# Editing a minibinder against a GFA family protein

The target is a GFA family protein from Gammaproteobacteria, possibly a single domain of it: MSSKYGGCACGSVRYKVSGNPLSVHACHCTDCQTLSGSAFGLSMLLNAADIELTRGEPGINDFTASRDRMLRHYCPDCGVALWFSSPGDSSIVAVKPGTLDDTSSLRPIAHMWVRSAQPWLQLGDDVPVFQEQPTLAELLELAKKAGFG

The starting design is a minibinder of 82 residues: MSRKERAIARVRERMAELGLEDLVEAIEERLLASPDYSDEDYDRMIDSYEEFYREYREYRRENGEPDLSPEELLVLFSMRFF

Backbone model:
């Protein structure tokens, strides 16, 4: 099992990821568009114990977007978001996987909130697509296909 | 009793009402590892857990129990936040 490394754009904050991610998914909701400044947000879920700093320290924005309170861990020098965490669940973090040094094997297992996706996107048909948040039944089926269950 | 201790007690009560006591330990472990939050944040979080696990109870009743650990089920819950 090889470690992955990543960091912000300016090099002030760097991190190391050990182990395998729990999941990777794309969210097309309008909050994720705003937070990423892009068409959607990718989230790579990890146990918090699997990420460690190798340089610098992130700042933390504690804020509420729509209905969710979030902790955004970012580089204070260049502003890049590195990972998010959620109130009451600090054992799981959502890394922004575009901050990894090597993104060549990155593949989401699902696209969520596609009803608000930017209309120019052409999503492939080999990955499940959900109009909003998947139902529990849909999540359970996704877990079977992804093989983490 | 601290805010966190009250939240854990409420989760235990809510899960017992759903007949899902076997899943409480995983949620408690996450809460114990987290920082302290306001009462309002805990209320939102507990409501989110209850909503998800009420849905899970309905799924189990209709489809049987899936082959997932309590920890794996919490990953699915976490996907709703991120």

The target site includes strands bearing Leu45, Phe84 and Ile92, a loop from Ser86 to Ser91, and a helix bearing Leu136, Leu139 and Leu140. Structures and outcomes here are computed rather than measured, and each effect reflects how a predicted interface scores.

Every step edits the current lead, the best binder so far. At first that is the starting design, which has no reliable placement on the target.

## Tyr59→Phe, Leu76→Val and Phe82→Tyr

What comes of Tyr59→Phe in helix 3, Leu76→Val in helix 4 and Phe82→Tyr at the binder's tip? The variant scores below the starting design. These edits only move a hydroxyl and trim a carbon, and neither version docks convincingly, so contacts cannot explain the drop.

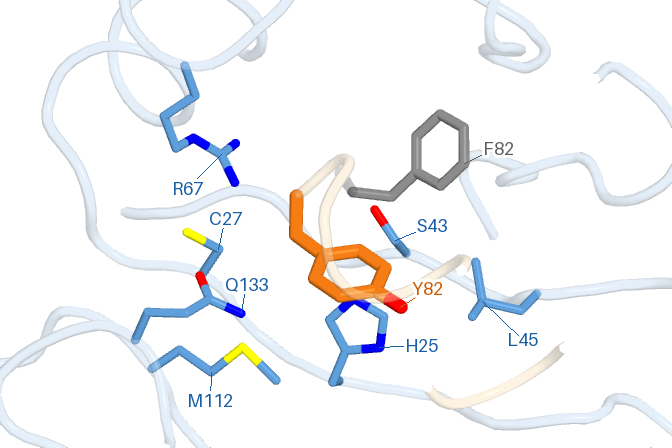
Phe82→Tyr near target His25, Ser43 and Leu45, with the old side chain gray, the new one orange and target residues blue. Each close-up shows one of several predicted models, with close polar atoms joined by dashes; the description keeps to bonds found in a majority of the models.

## Arg44→Lys, Tyr56→Asn and Arg80→Lys

How do Arg44→Lys and Tyr56→Asn in helix 3 fare alongside Arg80→Lys in helix 4? They also score below the start. Both positive charges survive and an aromatic ring goes, but with the placement still uncertain, no cause can be traced.

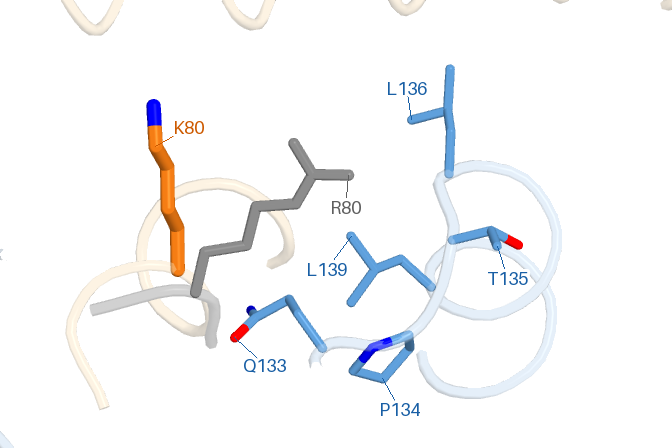
Arg80→Lys near target Gln133, Leu136 and Leu139.

## Ser34→Gln, Tyr37→Glu and Arg44→Tyr

What about two loop edits, Ser34→Gln and Tyr37→Glu, with Arg44→Tyr in helix 3? This design scores far above the start and becomes the current lead.

A definite binding arrangement appears in the model. Binder Gln34 hydrogen-bonds to target Ser90 and rests against Ser91, while binder Glu37 bonds to the backbone of target Gly88. Binder Tyr44 lies against target Arg69 and Pro87 and bonds to the Arg69 backbone. Exposed loops offer backbone groups that suit such polar partners, and removing an arginine near target Arg69 may ease repulsion. The three edits arrive together, so none can claim the gain alone.

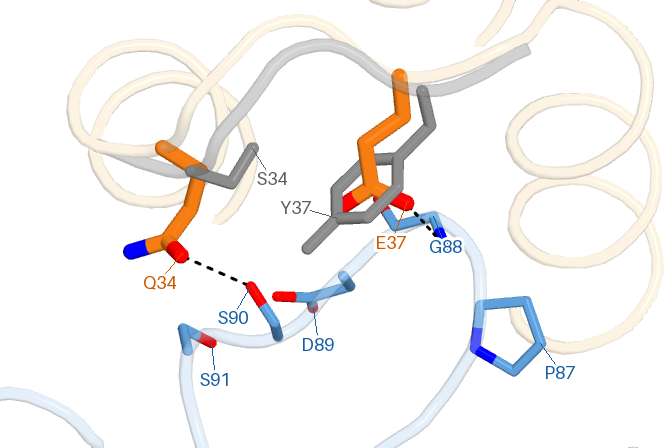
Tyr37→Glu and Ser34→Gln beside target Gly88, Ser90 and Ser91, with the old binder overlaid on the new pose.

## Met45→Gln

Does Met45→Gln suit helix 3? It scores below the current lead. Both side chains lie against target Gly88 and Asp89. Binder Glu37 gains a hydrogen bond to target Ser90, but binder Tyr42 leaves target Gly88. Methionine probably covers this loop better, since a polar amide is costly to shield from water without a bonding partner.

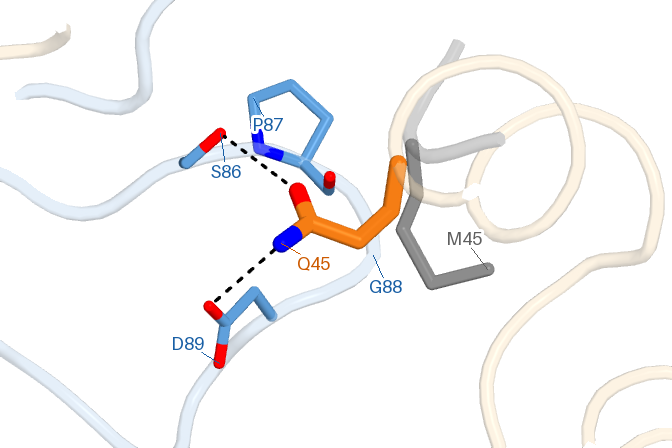
Met45→Gln beside target Gly88 and Asp89.

## Phe82→Leu

What does Phe82→Leu do at the binder's last residue? The variant scores level with the current lead, which stays. Leucine keeps the contacts with target Leu45, Phe84, Ser85 and Ala94 and adds Ile92 and Val93, but the backbone hydrogen bonds to target His25 and Ser43 go. This pocket apparently accepts a nonpolar side chain without a ring.

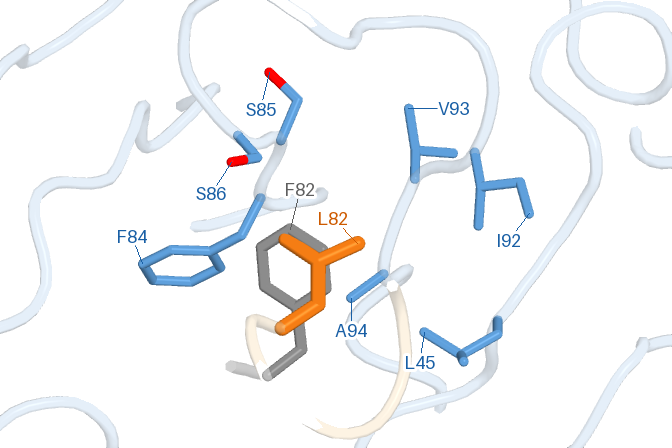
Phe82→Leu among target Leu45, Phe84, Ile92 and Ala94.

## Glu72→Pro

How does helix 4 respond to Glu72→Pro? The design scores below the current lead. Either residue touches target Gly149, but binder Leu68 loses target Leu140, and the backbone of binder Phe82 loses its bond to target His25. Proline restricts the backbone and lacks an amide hydrogen, so it may shift how the helix sits.

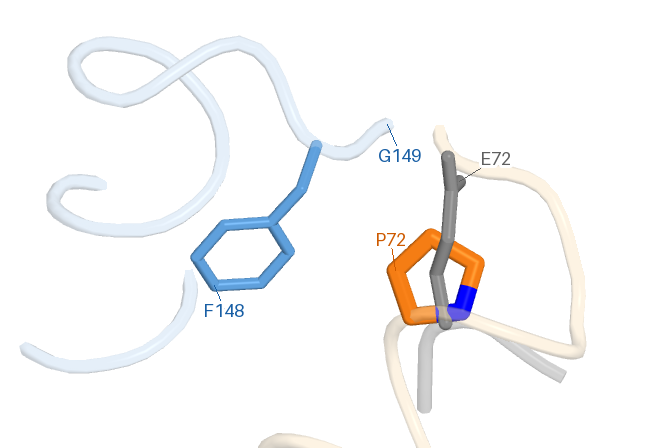
Glu72→Pro near target Phe148 and Gly149.

## Leu76→Ala

And Leu76→Ala, further along helix 4? It scores above the current lead and replaces it. Leucine touches target Leu139, Leu140 and Phe148, and alanine keeps only the first two.

Around it, binder Tyr56, Leu68 and Val75 gain contacts with target Leu140, Lys144 and Ala143, respectively. Binder Glu55 and Tyr56 give up target Leu136, including a hydrogen bond from Glu55. The small methyl group plausibly lets the neighbouring side chains settle against the target helix.

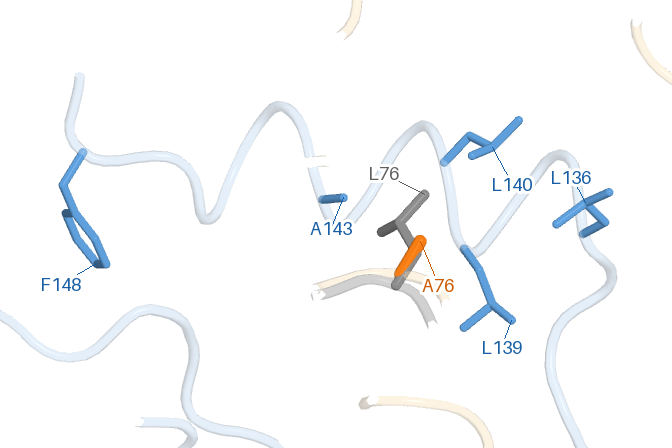
Leu76→Ala facing target Leu139, Leu140 and Phe148.

## Arg80→Ile

Where does Arg80→Ile, late in helix 4, leave the design? It scores far below the current lead. Arginine lies against target Leu139, whereas with isoleucine the binder no longer has a dependable position. A nonpolar residue might seem a natural partner for leucine, but arginine's long, flexible stem can make that contact while its charge stays in water. Short, branched isoleucine may fit poorly.

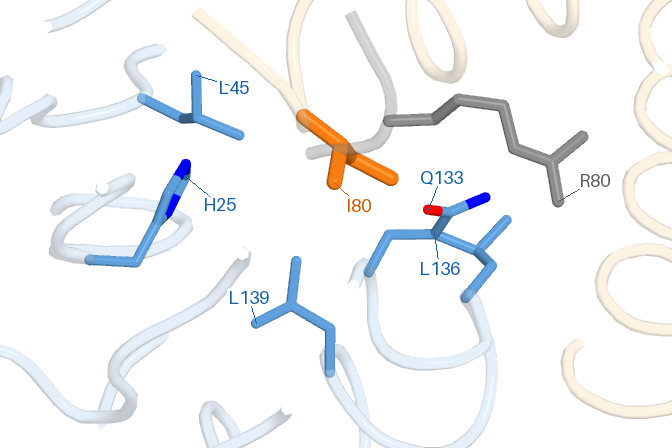
Arg80→Ile near target Gln133, Leu136 and Leu139.

## Gln34→Tyr and Val75→Gln

What follows from Gln34→Tyr in the loop and Val75→Gln in helix 4? The pair scores far below the current lead, and the binder docks differently. Binder residue 34 trades its hydrogen bond with target Ser90 for contacts with Arg69 and Pro87. Binder residue 75 moves from target Leu22 and Ala143 to Leu136. Losing either the polar anchor or the small nonpolar contact could explain the shift.

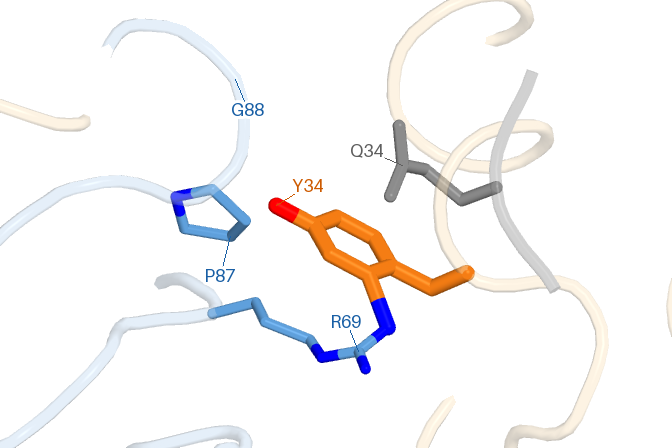
Gln34→Tyr near target Arg69, Pro87 and Gly88, with the old binder overlaid on the new pose.

## Leu68→Phe and Glu72→Ala

How do Leu68→Phe, in the loop before helix 4, and Glu72→Ala work out? Together they score far below the current lead, again with a changed orientation. Binder residue 68 leaves target Leu140 and Lys144 for Leu22, Asn47 and Gly149. Binder residue 72, previously just grazing target Ala143 and Lys144, now meets Ile92. These contacts describe the move without showing which edit causes it.

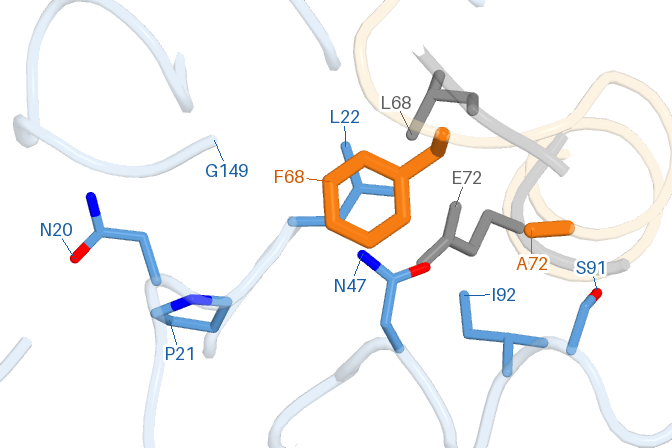
Leu68→Phe and Glu72→Ala near target Leu22, Asn47 and Ile92, with the old binder overlaid on the new pose.

## Ser78→Ala and Phe81→Lys

What do Ser78→Ala and Phe81→Lys bring to the end of helix 4? The result scores above the current lead, and both edits are carried forward.

Binder Ala78 touches target Ile92 as serine does, but with a nonpolar, helix-favoring side chain. Binder Phe81 lies against target Asp68, while its replacement, lysine, hydrogen-bonds to the target's Arg69 backbone and touches Ser86. Binder Glu55 also regains target Leu136. Each edit seems to match its surroundings better, though their shares cannot be separated.

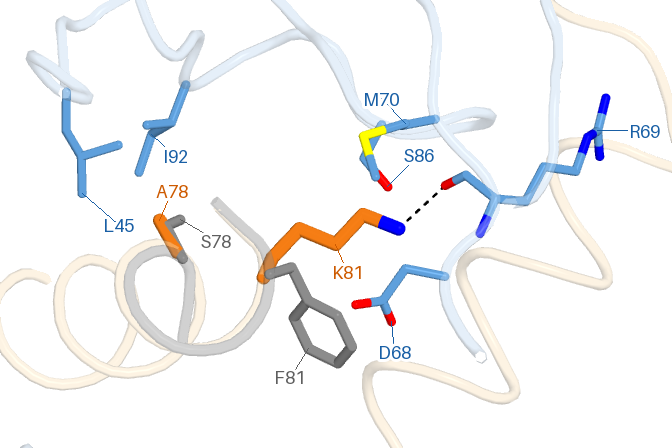
Phe81→Lys and Ser78→Ala near target Asp68, Arg69, Ser86 and Ile92.

## Pro66→Leu and Glu72→Arg

Do Pro66→Leu in a loop and Glu72→Arg in helix 4 make a difference? They score about even with the current lead and are not kept. Binder residue 66 only brushes target Leu140 in either form. Binder Arg72 reaches further than glutamate and hydrogen-bonds to the backbone of target Ala143 and Ala146. Such bonds at an exposed edge may merely replace bonds to water.

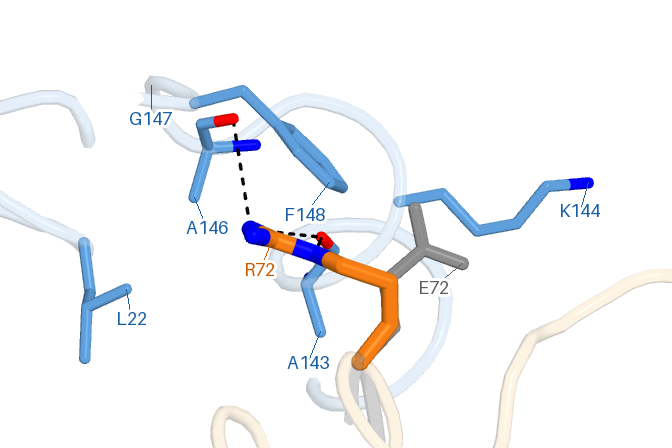
Glu72→Arg near target Ala143, Lys144 and Ala146.

## Tyr49→Glu and Leu74→Gln

What happens with Tyr49→Glu in helix 3 and Leu74→Gln in helix 4? This variant scores far below the current lead, and its placement becomes uncertain. In the current lead, binder Tyr49 hydrogen-bonds to target Asp89, while binder Leu74 hardly reaches target Ile92. Glutamate at 49 would put a negative charge beside another, making it the likelier cause, although the pair does not prove this.

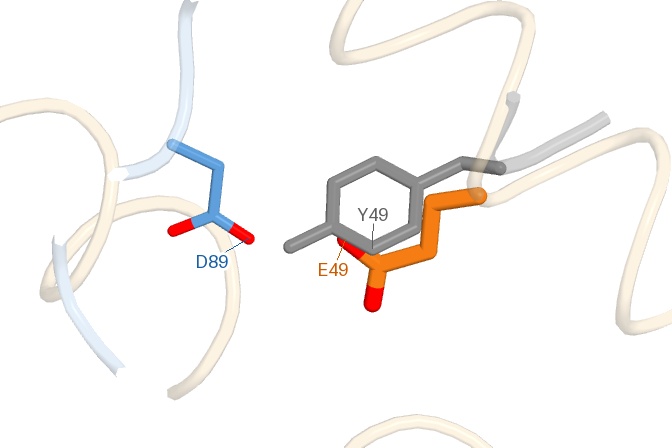
Tyr49→Glu near target Asp89, with the variant overlaid on the earlier design's pose.

## Glu37→Tyr, Tyr42→Phe and Arg80→Tyr

How does the binder take Glu37→Tyr in the loop, Tyr42→Phe in helix 3 and Arg80→Tyr in helix 4? The trio scores far below the current lead. Binder Tyr37 bonds to target Ser90 in place of the Gly88 backbone, and binder Phe42 has less hold on target Gly88. Binder Tyr80 still meets target Leu139, but binder Met79 loses that contact and binder Lys81 loses its bond to target Arg69. The damage appears spread across the interface.

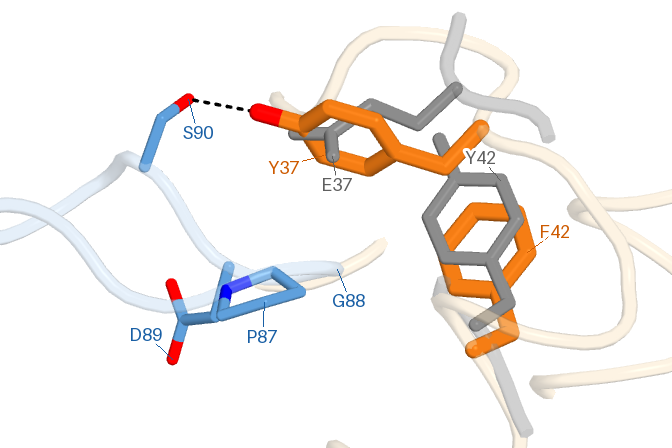
Glu37→Tyr and Tyr42→Phe beside target Pro87, Gly88, Asp89 and Ser90.

## Arg30→Asp and Glu55→Lys

What of two charge reversals, Arg30→Asp in helix 2 and Glu55→Lys in helix 3? They score far below the current lead. Binder Arg30 hydrogen-bonds to target Asn47 and lies across Ser91 and Ile92, whereas the shorter aspartate reaches only Ser91. Binder Lys55 scarcely meets target Leu136, which glutamate rests on, and binder Glu37 loses its bond to target Gly88. Lost reach may matter here as much as charge.

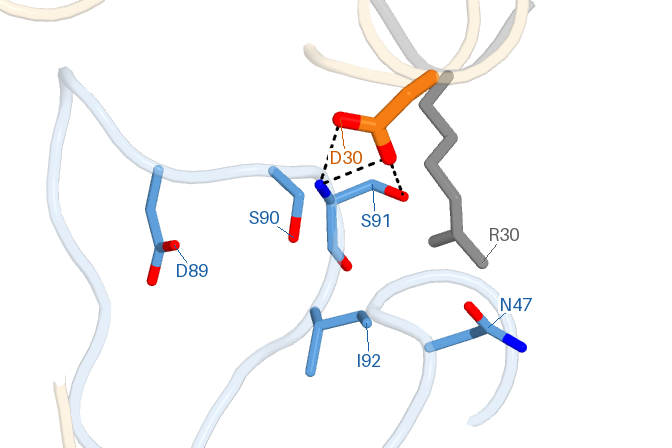
Arg30→Asp near target Asn47, Ser91 and Ile92.

## Asp41→Ala and Phe82→Met

How do Asp41→Ala in helix 3 and Phe82→Met at the tip compare? They score on a par with the current lead, which is retained. Alanine keeps the contact with target Pro87 and removes both a salt bridge to target Arg69 and a like-charge approach to target Asp62, effects that may cancel. Binder Met82 keeps the backbone bond to target Ser43 and occupies the pocket much as leucine does, though binder Lys81 loses its hold on target Arg69 and Ser86.

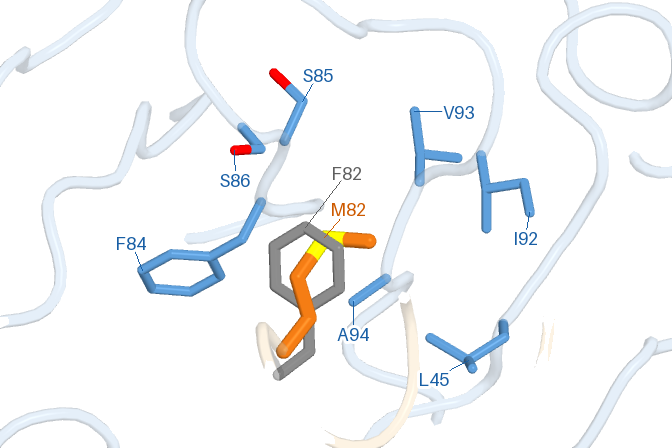
Phe82→Met among target Leu45, Ser85, Ile92 and Ala94.

## Leu20→Val, Leu68→Tyr and Leu74→Gln

What results from Leu20→Val in helix 2, Leu68→Tyr in the loop and Leu74→Gln in helix 4? The design scores neither clearly above nor below the current lead and is set aside. Binder residue 20 stays off the interface. Binder Tyr68 keeps target Leu140 and Lys144 and adds a hydrogen bond to Glu141, while binder Arg30 loses its bond to target Asn47.

A ring can therefore fit at binder position 68. Binder Gln74, resting on target Ile92, is also tolerated here, which strengthens the suspicion against the earlier Tyr49→Glu.

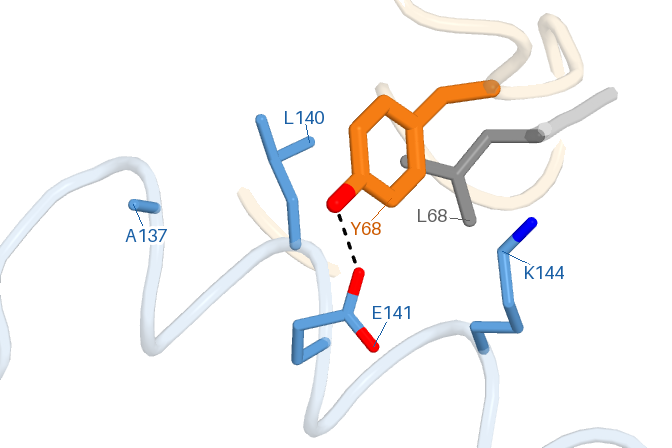
Leu68→Tyr beside target Leu140, Glu141 and Lys144.

## Arg30→Phe and Tyr59→Phe

Where do Arg30→Phe in helix 2 and Tyr59→Phe in helix 3 land? They score far below the current lead. Binder Phe59 preserves tyrosine's contacts with target Leu136, Ala137 and Leu140. Binder Phe30 keeps target Ser91 but loses Asn47 and Ile92, and binder Glu37 and Tyr42 both lose their hold on target Gly88. The resemblance to Arg30→Asp points toward position 30, though neither step isolates it.

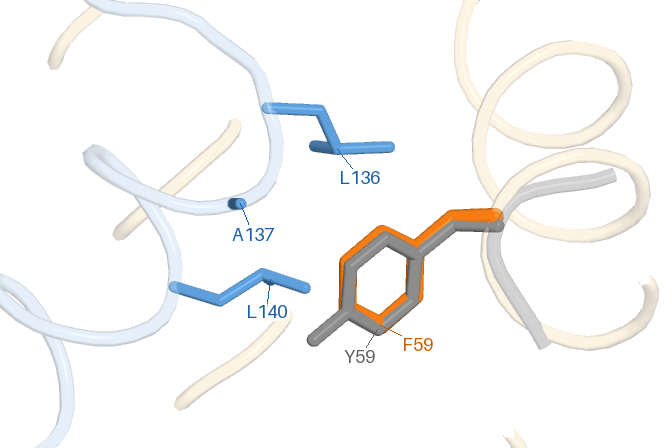
Tyr59→Phe against target Leu136, Ala137 and Leu140.

## Leu31→Val

What difference does Leu31→Val make in helix 2? It scores far below the current lead. Leucine touches target Asp89, while valine makes no consistent contact. Binder Arg30 loses target Asn47 and Ser91, and binder Gln34 slides from target Ser91 toward Gly88 and Asp89. Valine is shorter and less suited to a helix, so it may unsettle the segment that positions these polar residues.

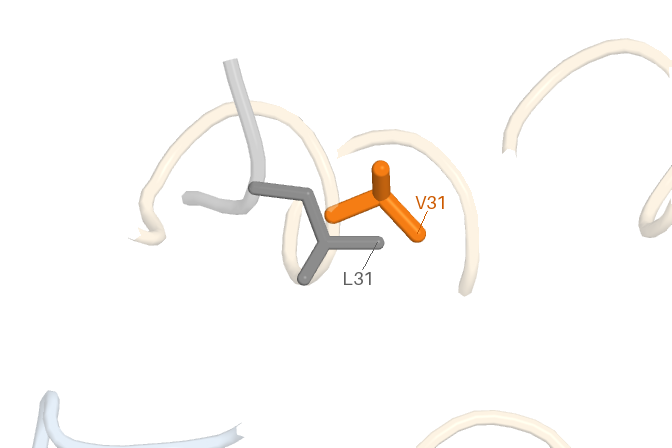
Leu31→Val, with the old binder overlaid on the new pose and no target residue close enough to draw.

## The final design

The best design overall carries Ser34→Gln, Tyr37→Glu, Arg44→Tyr, Leu76→Ala, Ser78→Ala and Phe81→Lys. It scores far above the start and has a confidently predicted interface, although real binding remains untested.

Its sequence is: MSRKERAIARVRERMAELGLEDLVEAIEERLLAQPDESDEDYDYMIDSYEEFYREYREYRRENGEPDLSPEELLVAFAMRKF

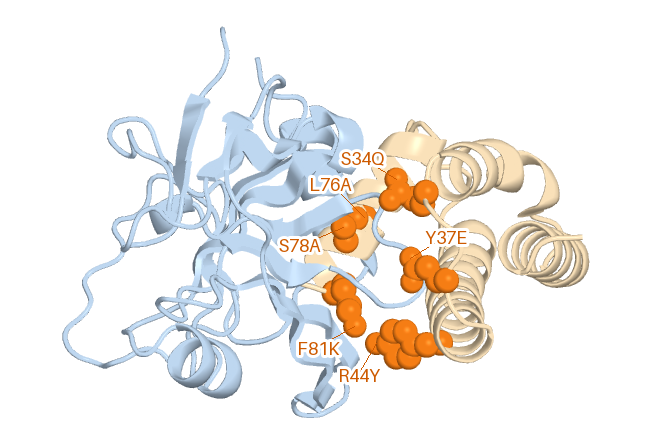
The whole final complex, with the target pale blue, the binder pale orange and side chains that differ from the start as orange spheres.

## What this target wants from a binder

Along the target's Ser86–Ser91 loop and nearby Asn47 and Arg69, the predictions favor hydrogen-bonding side chains with enough reach: binder Arg30, Gln34, Glu37, Tyr44, Tyr49 and Lys81. Most of that evidence comes from combined edits, while single edits support the nonpolar Leu31 and Met45 among them.

Against the target's Leu136–Lys144 helix, the predictions favor broad nonpolar coverage from binder Phe52, Tyr56, Tyr59, Leu68, Val75 and Met79, with a small alanine at 76 and a long arginine at 80. On the target's strands, binder Ala78 suits Ile92, and the pocket by Leu45 and Ala94 takes phenylalanine, leucine or methionine at binder position 82.

The predictions disfavor valine at binder position 31, glutamine at 45, proline at 72 and isoleucine at 80. Less certainly, they argue against replacing binder Arg30 or placing a negative charge opposite target Asp89. Extra hydrogen bonds at the rim, from binder position 68 or 72, bring no clear predicted gain in the combinations tried.